Designing an antibody Fv against a bacterial AIG2-like protein

The starting design was an antibody Fv that met a bacterial gamma-glutamylcyclotransferase AIG2-like domain-containing protein with loops from both its heavy and light chains. Structures and changes in binding were all predicted by computation, and none was measured.

Target: MRPELLFVYGTLRRGAGSRMHGLIARSGTFVGMATFQGLLYRIGTYPGAVASANPRHTVLGEIYRLRAPDFVFRRLDRYEGCGPGFGQDPEYARKRCPLTLASGEAVQAWIYLYIHHTEDLPLIPSGDFLHRSAR

Starting Fv, numbered sequentially along each chain: VH: EVQLVESGGGLVQPGRSLTLSCGASGFTFSKYGMHWVRQAPGKGLEWVSGINYDGSYAGYADSVKGRFIISRDNAKNSLYLHMRSLTAEDTALYYCAKAKRLYTPRYGHFEYWGQGTLVTVSS VL: QSVLTQPPSVSAAPGQKVAISCSGSTSDDGRRDVSWYQQFPGTAPKLLLYDNSKRPSGIPDRFSGSKSGTSATLGITGLQTGDEAVYFCSTYDRILRIGLFGGGTKLTVL

A model of the two together, with the target as the first chain:
């Protein structure tokens, strides 16, 4: 078994309403809250994050250590609309990126980044999908 | 102002082919997913097909898969539906619909609709 | 198989309110974005609500939407005879990559 870290910032977060969070919670351990250097956009009722070179741009999320990463990622990739079965029109790409824990410590974790154009999508200014004004 | 104008409908015999067109204006056509939705007489709406902004991906309802091909020409602001092996079950008013969201048809949300073009498949 | 179910008809008097339900499941249970369409006889459908509850420009606020679990609801208050139409719910199944429509609900204003 190979443990992997996963950062979730949208519907997969605890309390965000997706049943897929239960998969993450059963198959892993909560490590802590973290921030990703990026911008968070609203795509209907779910979000998408993109990377940003501006260190003031932050996306808040949760990091989980996965005990069965191949099993979990196979299901999450389908849920996020990416991976081998979505070849020509994926919605997200799963990438390993640096995150900042609440302690200030840097860690590497997998993140689902939005890969379509964002030019007319509403920004979520707080970077927190579960913030009251974001909803 | 957004306009979607369908054409190419008519009376055809079963087993024949027909191509529908939709001319678009009033928006940047190449930034939006486009759809065909049909409505049989006295019946509800049925999604037929959708295509993303650059034509690199298309989806189809099971009822038309393998018989219908959606395409677009962004230089001409035009959407097409090529229909083969038509049956009486394909008789409907065919609407062209513009997705509300930029780039991908995946969200549905048919923001603007044409008035439709009637296809009647009868022997 | 993904299916959206609506009541075939509802009715109420002018000035009253109605709720039209849309229930069902899709392959992507966690990400249902429901839209609603109004269709008058002989005309094309018109987008009434999107993202479960948001109104496009020009739609009055007496049209409202909500979603709870596998059910979405279109609410219409202050009913007018001009609201008499067929109302369709719709969603997109992100796993199957197909659009879906409910069977439609005919609203009669008596």
């Amino acid at each position: 078994m190979r443990p992997e870290l996963l950062f979730v910032y949208g519907t997969l977060r605890r309390g965000a309403g997706s049943r897929m969070h239960g998969l993450i919670a059963r198959s892993g351990t909560f490590v802590g809250m973290a921030t990703f250097q990026g911008l968070l956009y609203r795509i209907g009722t779910y979000p998408g994050a993109v990377a940003s070179a501006n260190p003031r741009h932050t996306v808040l999320g949760e990091i989980y250590r996965l005990r069965a990463p191949d099993f979990v990622f196979r299901r999450l990739d389908r849920y996020e609309g990416c991976g081998p079965g979505f070849g020509q029109d994926p919605e997200y790409a799963r990438k390993r990126c640096p995150l900042t824990l609440a302690s200030g410590e840097a860690v590497q974790a997998w993140i689902y980044l939005y890969i379509h154009h964002t030019e007319d999508l509403p920004l979520i200014p707080s970077g927190d999908f579960l913030h009251r004004s974001a909803r | 102002e957004v306009q979607l104008v369908e054409s190419g409908g008519g009376l055809v015999q079963p087993g024949r082919s027909l191509t529908l067109s939709c001319g678009a204006s009033g928006f940047t056509f190449s930034k939006y997913g486009m759809h065909w939705v049909r409505q049989a007489p006295g019946k509800g709406l049925e999604w037929v097909s959708g295509i993303n902004y650059d034509g690199s991906y298309a989806g189809y309802a099971d009822s038309v898969k393998g018989r219908f091909i959606i395409s677009r020409d962004n230089a001409k602001n035009s959407l097409y539906l090529h229909m083969r092996s038509l049956t009486a079950e394909d008789t409907a008013l065919y609407y062209c619909a513009k997705a509300k969201r930029l780039y991908t048809p995946r969200y549905g949300h048919f923001e603007y609709w044409g008035q439709g073009t009637l296809v009647t498949v009868s022997s | 198989q993904s299916v959206l179910t609506q009541p075939p008809s509802v009715s109420a008097a002018p000035g009253q309110k109605v709720a039209i339900s849309c229930s069902g499941s899709t392959s992507d249970d966690g990400r249902r974005d429901v839209s609603w369409y109004q269709q008058f006889p002989g005309t094309a459908p018109k987008l009434l609500l999107y993202d479960n509850s948001k109104r496009p420009s020009g739609i009055p606020d007496r049209f409202s939407g909500s979603k709870s679990g596998t059910s979405a609801t279109l609410g219409i208050t202050g009913l007018q005879t001009g609201d008499e139409a067929v109302y369709f719910c719709s969603t997109y199944d992100r796993i199957l990559r197909i659009g879906l429509f409910g069977g439609g609900t005919k609203l009669t204003v008596l």

Heavy CDR-H3 reached across target Tyr46, Glu91 and the loop around Glu119. Light CDR-L1 lay against target Thr45, Tyr79 and Glu80, while CDR-L3 approached the acidic loop carrying Asp89. Each round altered the template, meaning the best design so far.

Round 1, heavy T104N/Y107H with light G30A/R32L, was flagged as a predicted affinity gain. Heavy Asn104 hydrogen-bonded to target Glu91, whereas threonine had only grazed Asp89. Heavy His107 gave up tyrosine's contacts with Glu91 but still packed on Ile43 and Tyr46, and light Ala30 settled against target Ser18. Light Leu32 merely brushed Thr45. No single substitution could take the credit, and all four entered the template.

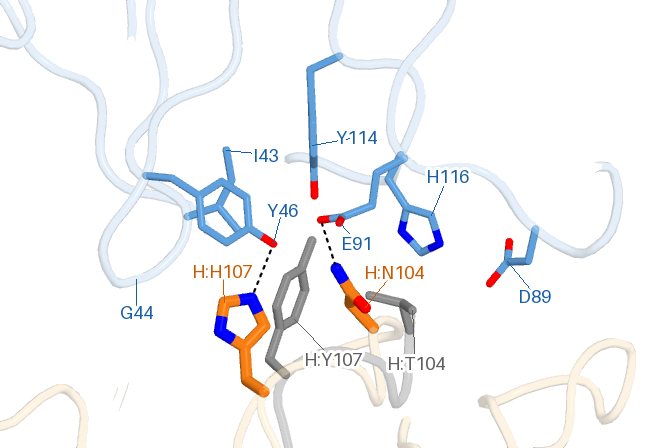
Heavy Y107H and T104N near target Ile43, Tyr46 and Glu91, with old side chains gray, new ones orange and target residues blue. Dashes in these pictures mark polar contacts in a single prediction; the discussion ignores those that don't recur across predictions.

For light D28Q/R94K in round 2, predicted binding held about steady. Light Gln28 lost aspartate's packing on target Tyr79. The shorter Lys94 still engaged target Tyr46 but lacked arginine's salt bridge to Glu91. New contacts from light Asp29 to target Ser18 and Arg19 may have compensated. The template stayed unchanged.

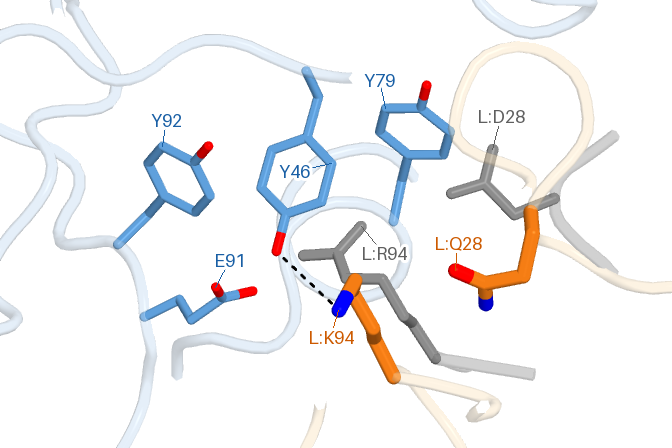
Light R94K and D28Q with target Tyr46, Tyr79 and Glu91.

After heavy R106Y/H107Y in round 3, the binder was expected to lose affinity. Heavy Arg106 had hydrogen-bonded to the backbone of target Asp89 and packed on Glu91, whereas tyrosine only skimmed Tyr46. Heavy Tyr107 found no stable contact. Since it had fitted in the starting design, removing arginine from an acidic patch was the likelier cause. Neither substitution was kept.

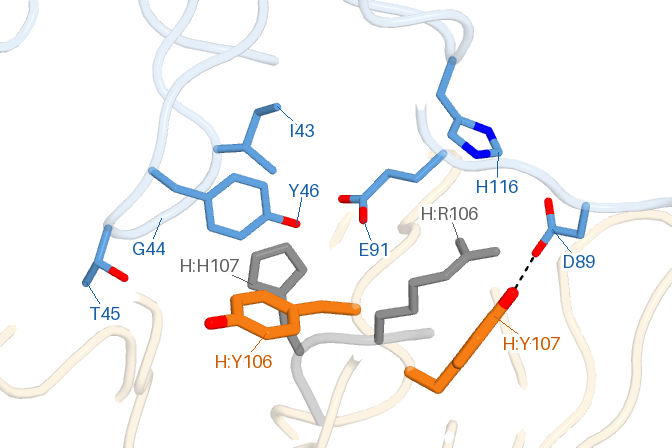
Heavy R106Y and H107Y with target Ile43, Tyr46, Asp89 and Glu91.

Checked in silico, round 4's heavy Y57W/P105I with light R94K looked like an upgrade. Heavy Trp57 packed on target Asp89 but lost tyrosine's contact with Gln88, and neither residue at heavy 105 held the target. Light Lys94 again kept Tyr46 without the Glu91 salt bridge. Heavy Arg106 newly engaged target His116, perhaps through a reshaped loop, but the contacts explained little else. All three were carried forward.

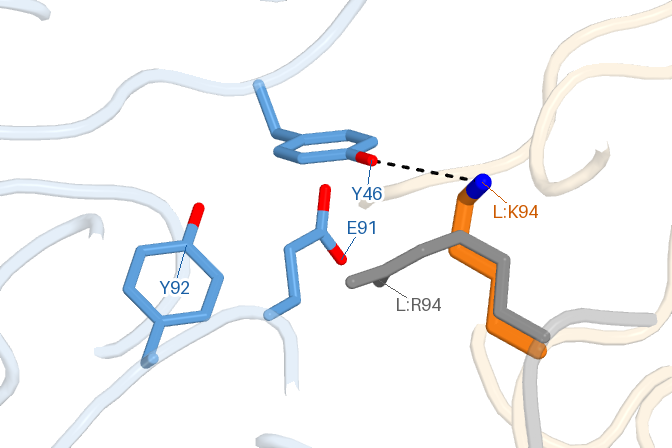
Light R94K beside target Tyr46, Glu91 and Tyr92.

Round 5, heavy R101H with light D29L/A30Q, raised a flag for a large predicted loss. The variant could not be placed reliably on the target. In the template, light Asp29 had paired with target Arg19, Ala30 had nestled against Thr11, Gly17 and Ser18, and heavy Arg101 had made only glancing contacts. Removing a charge pair while crowding a small site plausibly did the damage, and the variant was dropped.

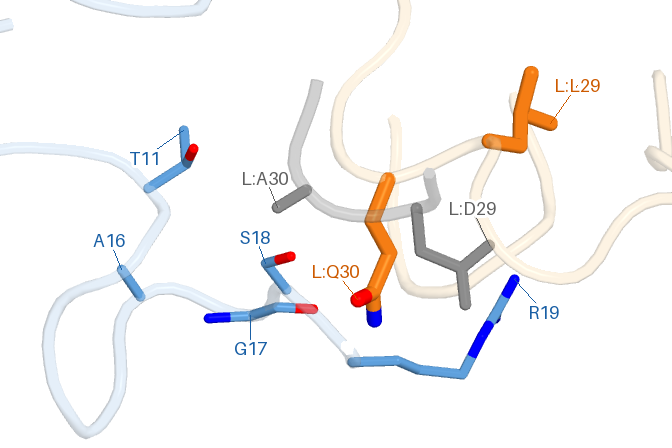
Light A30Q and D29L, laid onto the earlier design's pose, near target Thr11, Gly17, Ser18 and Arg19.

With heavy L102Y and light D33G in round 6, modelled binding was weaker. Heavy Tyr102 gained a hydrogen bond to target Glu119, but leucine's backbone bond to Asp120 disappeared, as did the bond from heavy Tyr103 to Glu119. Light Gly33, with no side chain, lost most of aspartate's contact with target Thr45. The new bond apparently did not repay these losses, and the template stood.

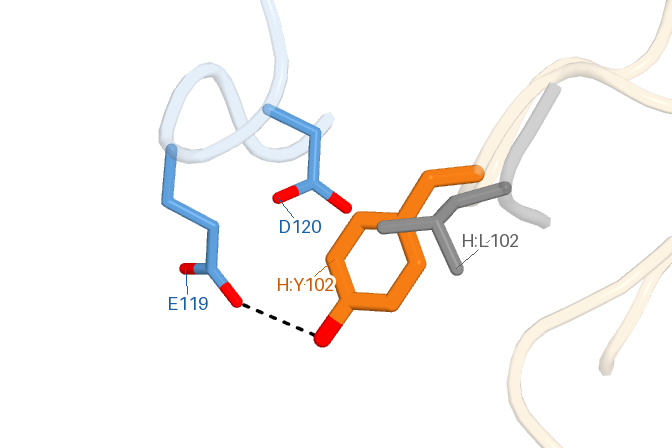
Heavy L102Y beside target Glu119 and Asp120.

Following heavy Y103L/H107W in round 7, predicted affinity fell far below the template's. No dependable binding pose emerged. Heavy Tyr103 had packed on target His117 and hydrogen-bonded to Glu119, a bond leucine's side chain cannot make. Tryptophan may also have been too bulky for the place heavy His107 occupied against target Ile43 and Tyr46. Both were discarded.

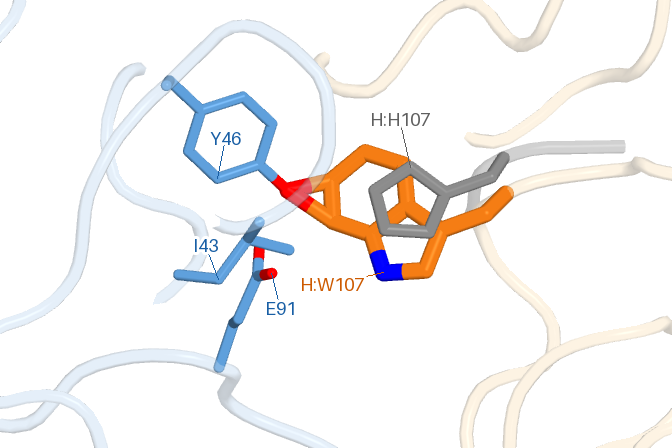
Heavy H107W with target Ile43, Tyr46 and Glu91.

On computational checking, heavy Y53I/L102R in round 8 appeared to improve binding. Heavy Arg102 packed on target Asp120 as leucine had and added a salt bridge, suiting this acidic loop. Heavy Ile53 lost only a faint touch on target His117. Elsewhere, heavy Asn52 bonded to target Asp89 and heavy Asn104 to Glu91 and Tyr114, while heavy Trp57 and Arg106 shed some contacts. The salt bridge was a plausible contributor, and both substitutions joined the template.

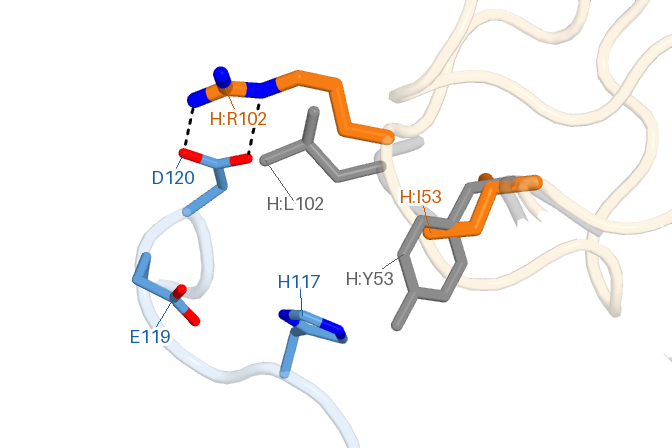
Heavy L102R and Y53I with target His117, Glu119 and Asp120.

Round 9, light L96R/R97E, was flagged as a steep drop in predicted affinity. Light Arg97 had donated hydrogen bonds to the backbone of target Gln88 and Asp89, whereas glutamate only brushed Gly87. Neither residue at light 96 held the target. Reversing the charge beside an acidic loop was the probable cause, and the pair was set aside.

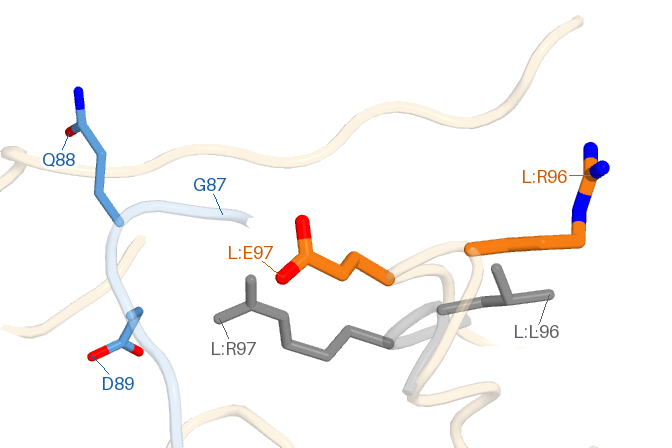
Light R97E and L96R near target Gly87, Gln88 and Asp89.

For heavy R102L/H109K in round 10, computed binding was lower. Heavy Leu102 regained its packing on target Glu119 and its backbone bond to Asp120 but forfeited the salt bridge. Heavy 109 made no lasting contact either way, so the result supported arginine at 102 without isolating it. The template was retained.

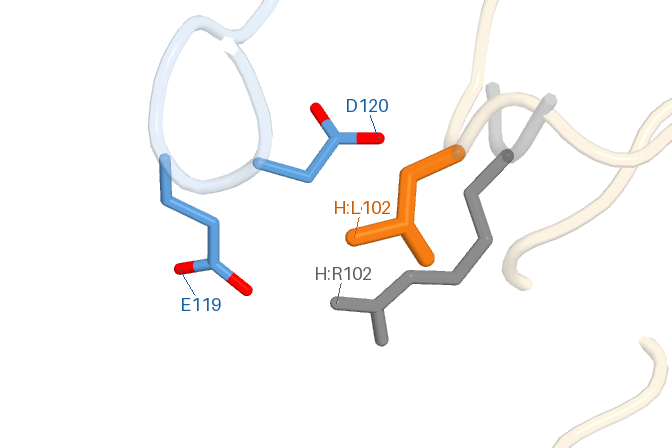
Heavy R102L beside target Glu119 and Asp120.

After heavy G33A/R101F with light D28Q in round 11, the binder was predicted to trail the template. None of the new side chains held the target, and the old ones had at most grazed it. However, heavy Asn104 traded its bonds to target Glu91 and Tyr114 for one to Asp89, and heavy Asn52 let go of Asp89. The effect was possibly indirect, through loop shape. None was adopted.

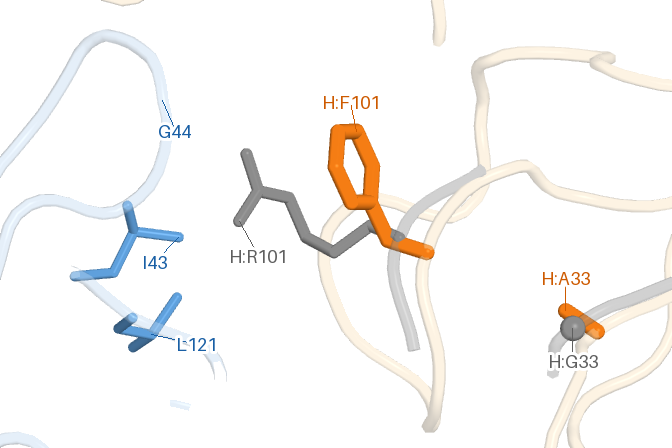
Heavy R101F and G33A with target Ile43, Gly44 and Leu121.

Tested in silico, light A30Y/D33S/D51H/K94L in round 12 looked like a major downgrade. The variant had no trustworthy pose. In the template, light Ala30, Asp33 and Asp51 had rested on target Ser18, Thr45 and Gly44 respectively, and light Lys94 had packed on Tyr46 and now paired with Glu91. Added bulk at 30 and lost charge at 94 were suspects, but the four effects could not be separated. All were rejected.

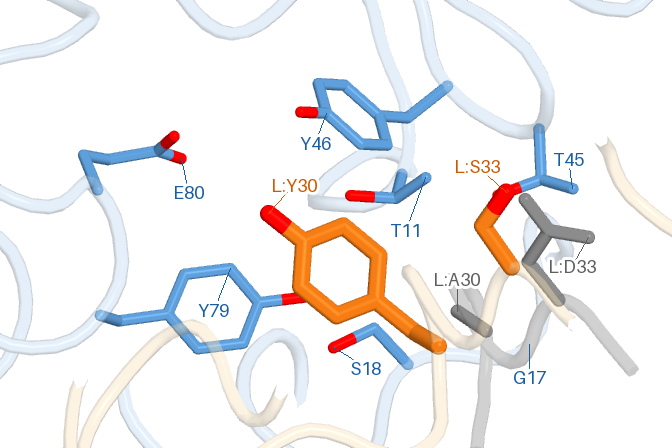
Light A30Y and D33S near target Thr11, Gly17, Ser18 and Thr45.

Round 13, light R31T/R97E, drew a flag for sharply weaker predicted binding. Light Arg31 had packed on target Tyr46 and Tyr79, hydrogen-bonded to Tyr79 and formed a salt bridge with Glu80. The short threonine kept only the Thr11 packing and the backbone bond to Thr45. Light Glu97 found a salt bridge to target Arg78, apparently too little to offset the losses at both positions. The template remained.

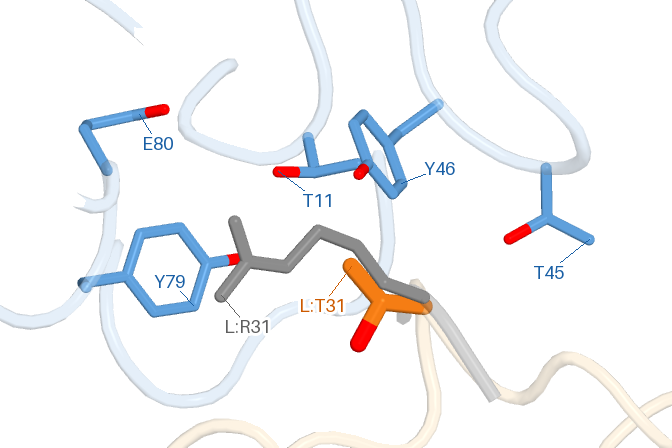
Light R31T with target Thr11, Thr45, Tyr46, Tyr79 and Glu80.

For heavy R102L with light L96R/R97E in round 14, modelled binding was far lower. Heavy Leu102 packed on target Asp120 without a salt bridge. Light Glu97 lay on target Phe86 instead of bonding to the backbone of Gln88 and Asp89, and light Arg96 stayed out of contact. Heavy Arg106 and light Asp29 also lost their salt bridges, suggesting a wider disturbance. This variant was not kept.

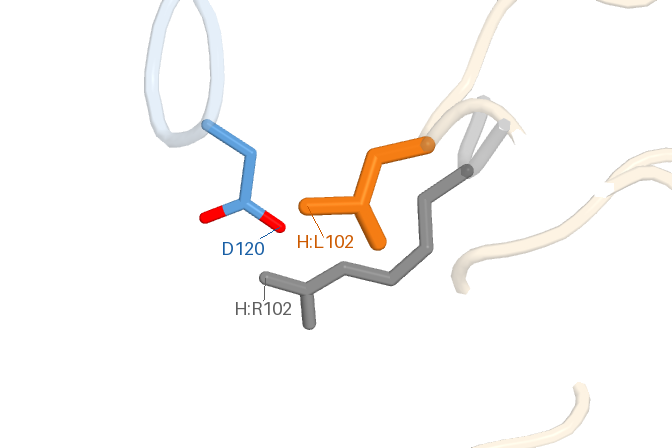
Heavy R102L beside target Asp120.

The best design came from round 8 and was predicted to bind far better than the start, with a confidently modelled interface. It carried heavy Y53I/Y57W/L102R/T104N/P105I/Y107H and light G30A/R32L/R94K.

Final Fv: VH: EVQLVESGGGLVQPGRSLTLSCGASGFTFSKYGMHWVRQAPGKGLEWVSGINIDGSWAGYADSVKGRFIISRDNAKNSLYLHMRSLTAEDTALYYCAKAKRRYNIRHGHFEYWGQGTLVTVSS VL: QSVLTQPPSVSAAPGQKVAISCSGSTSDDARLDVSWYQQFPGTAPKLLLYDNSKRPSGIPDRFSGSKSGTSATLGITGLQTGDEAVYFCSTYDKILRIGLFGGGTKLTVL

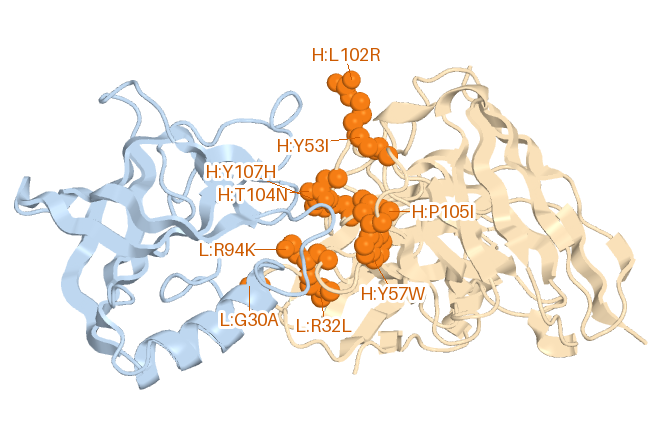
The final complex, with the target pale blue, the binder pale orange and side chains that differ from the start as orange spheres.

The predictions favored positive side chains facing this target's acidic residues: light Arg31 at Glu80 and the neighboring tyrosines, light Arg97 at the Gln88–Asp89 backbone, heavy Arg106 and light Lys94 at Glu91, and heavy Arg102 at Asp120. Target Arg19 instead suited an acid, light Asp29. The favored design also placed heavy Asn104 as a hydrogen-bonding partner for target Glu91 and Tyr114, heavy Tyr103 on His117, heavy His107 on Ile43 and Tyr46, and a small light Ala30 beside Ser18.

Although substitutions were only tested in groups, the predictions argued against glutamate at light 97, removing the interface arginines, adding bulk at light 30 or heavy 107, and trimming light Asp33 away from target Thr45.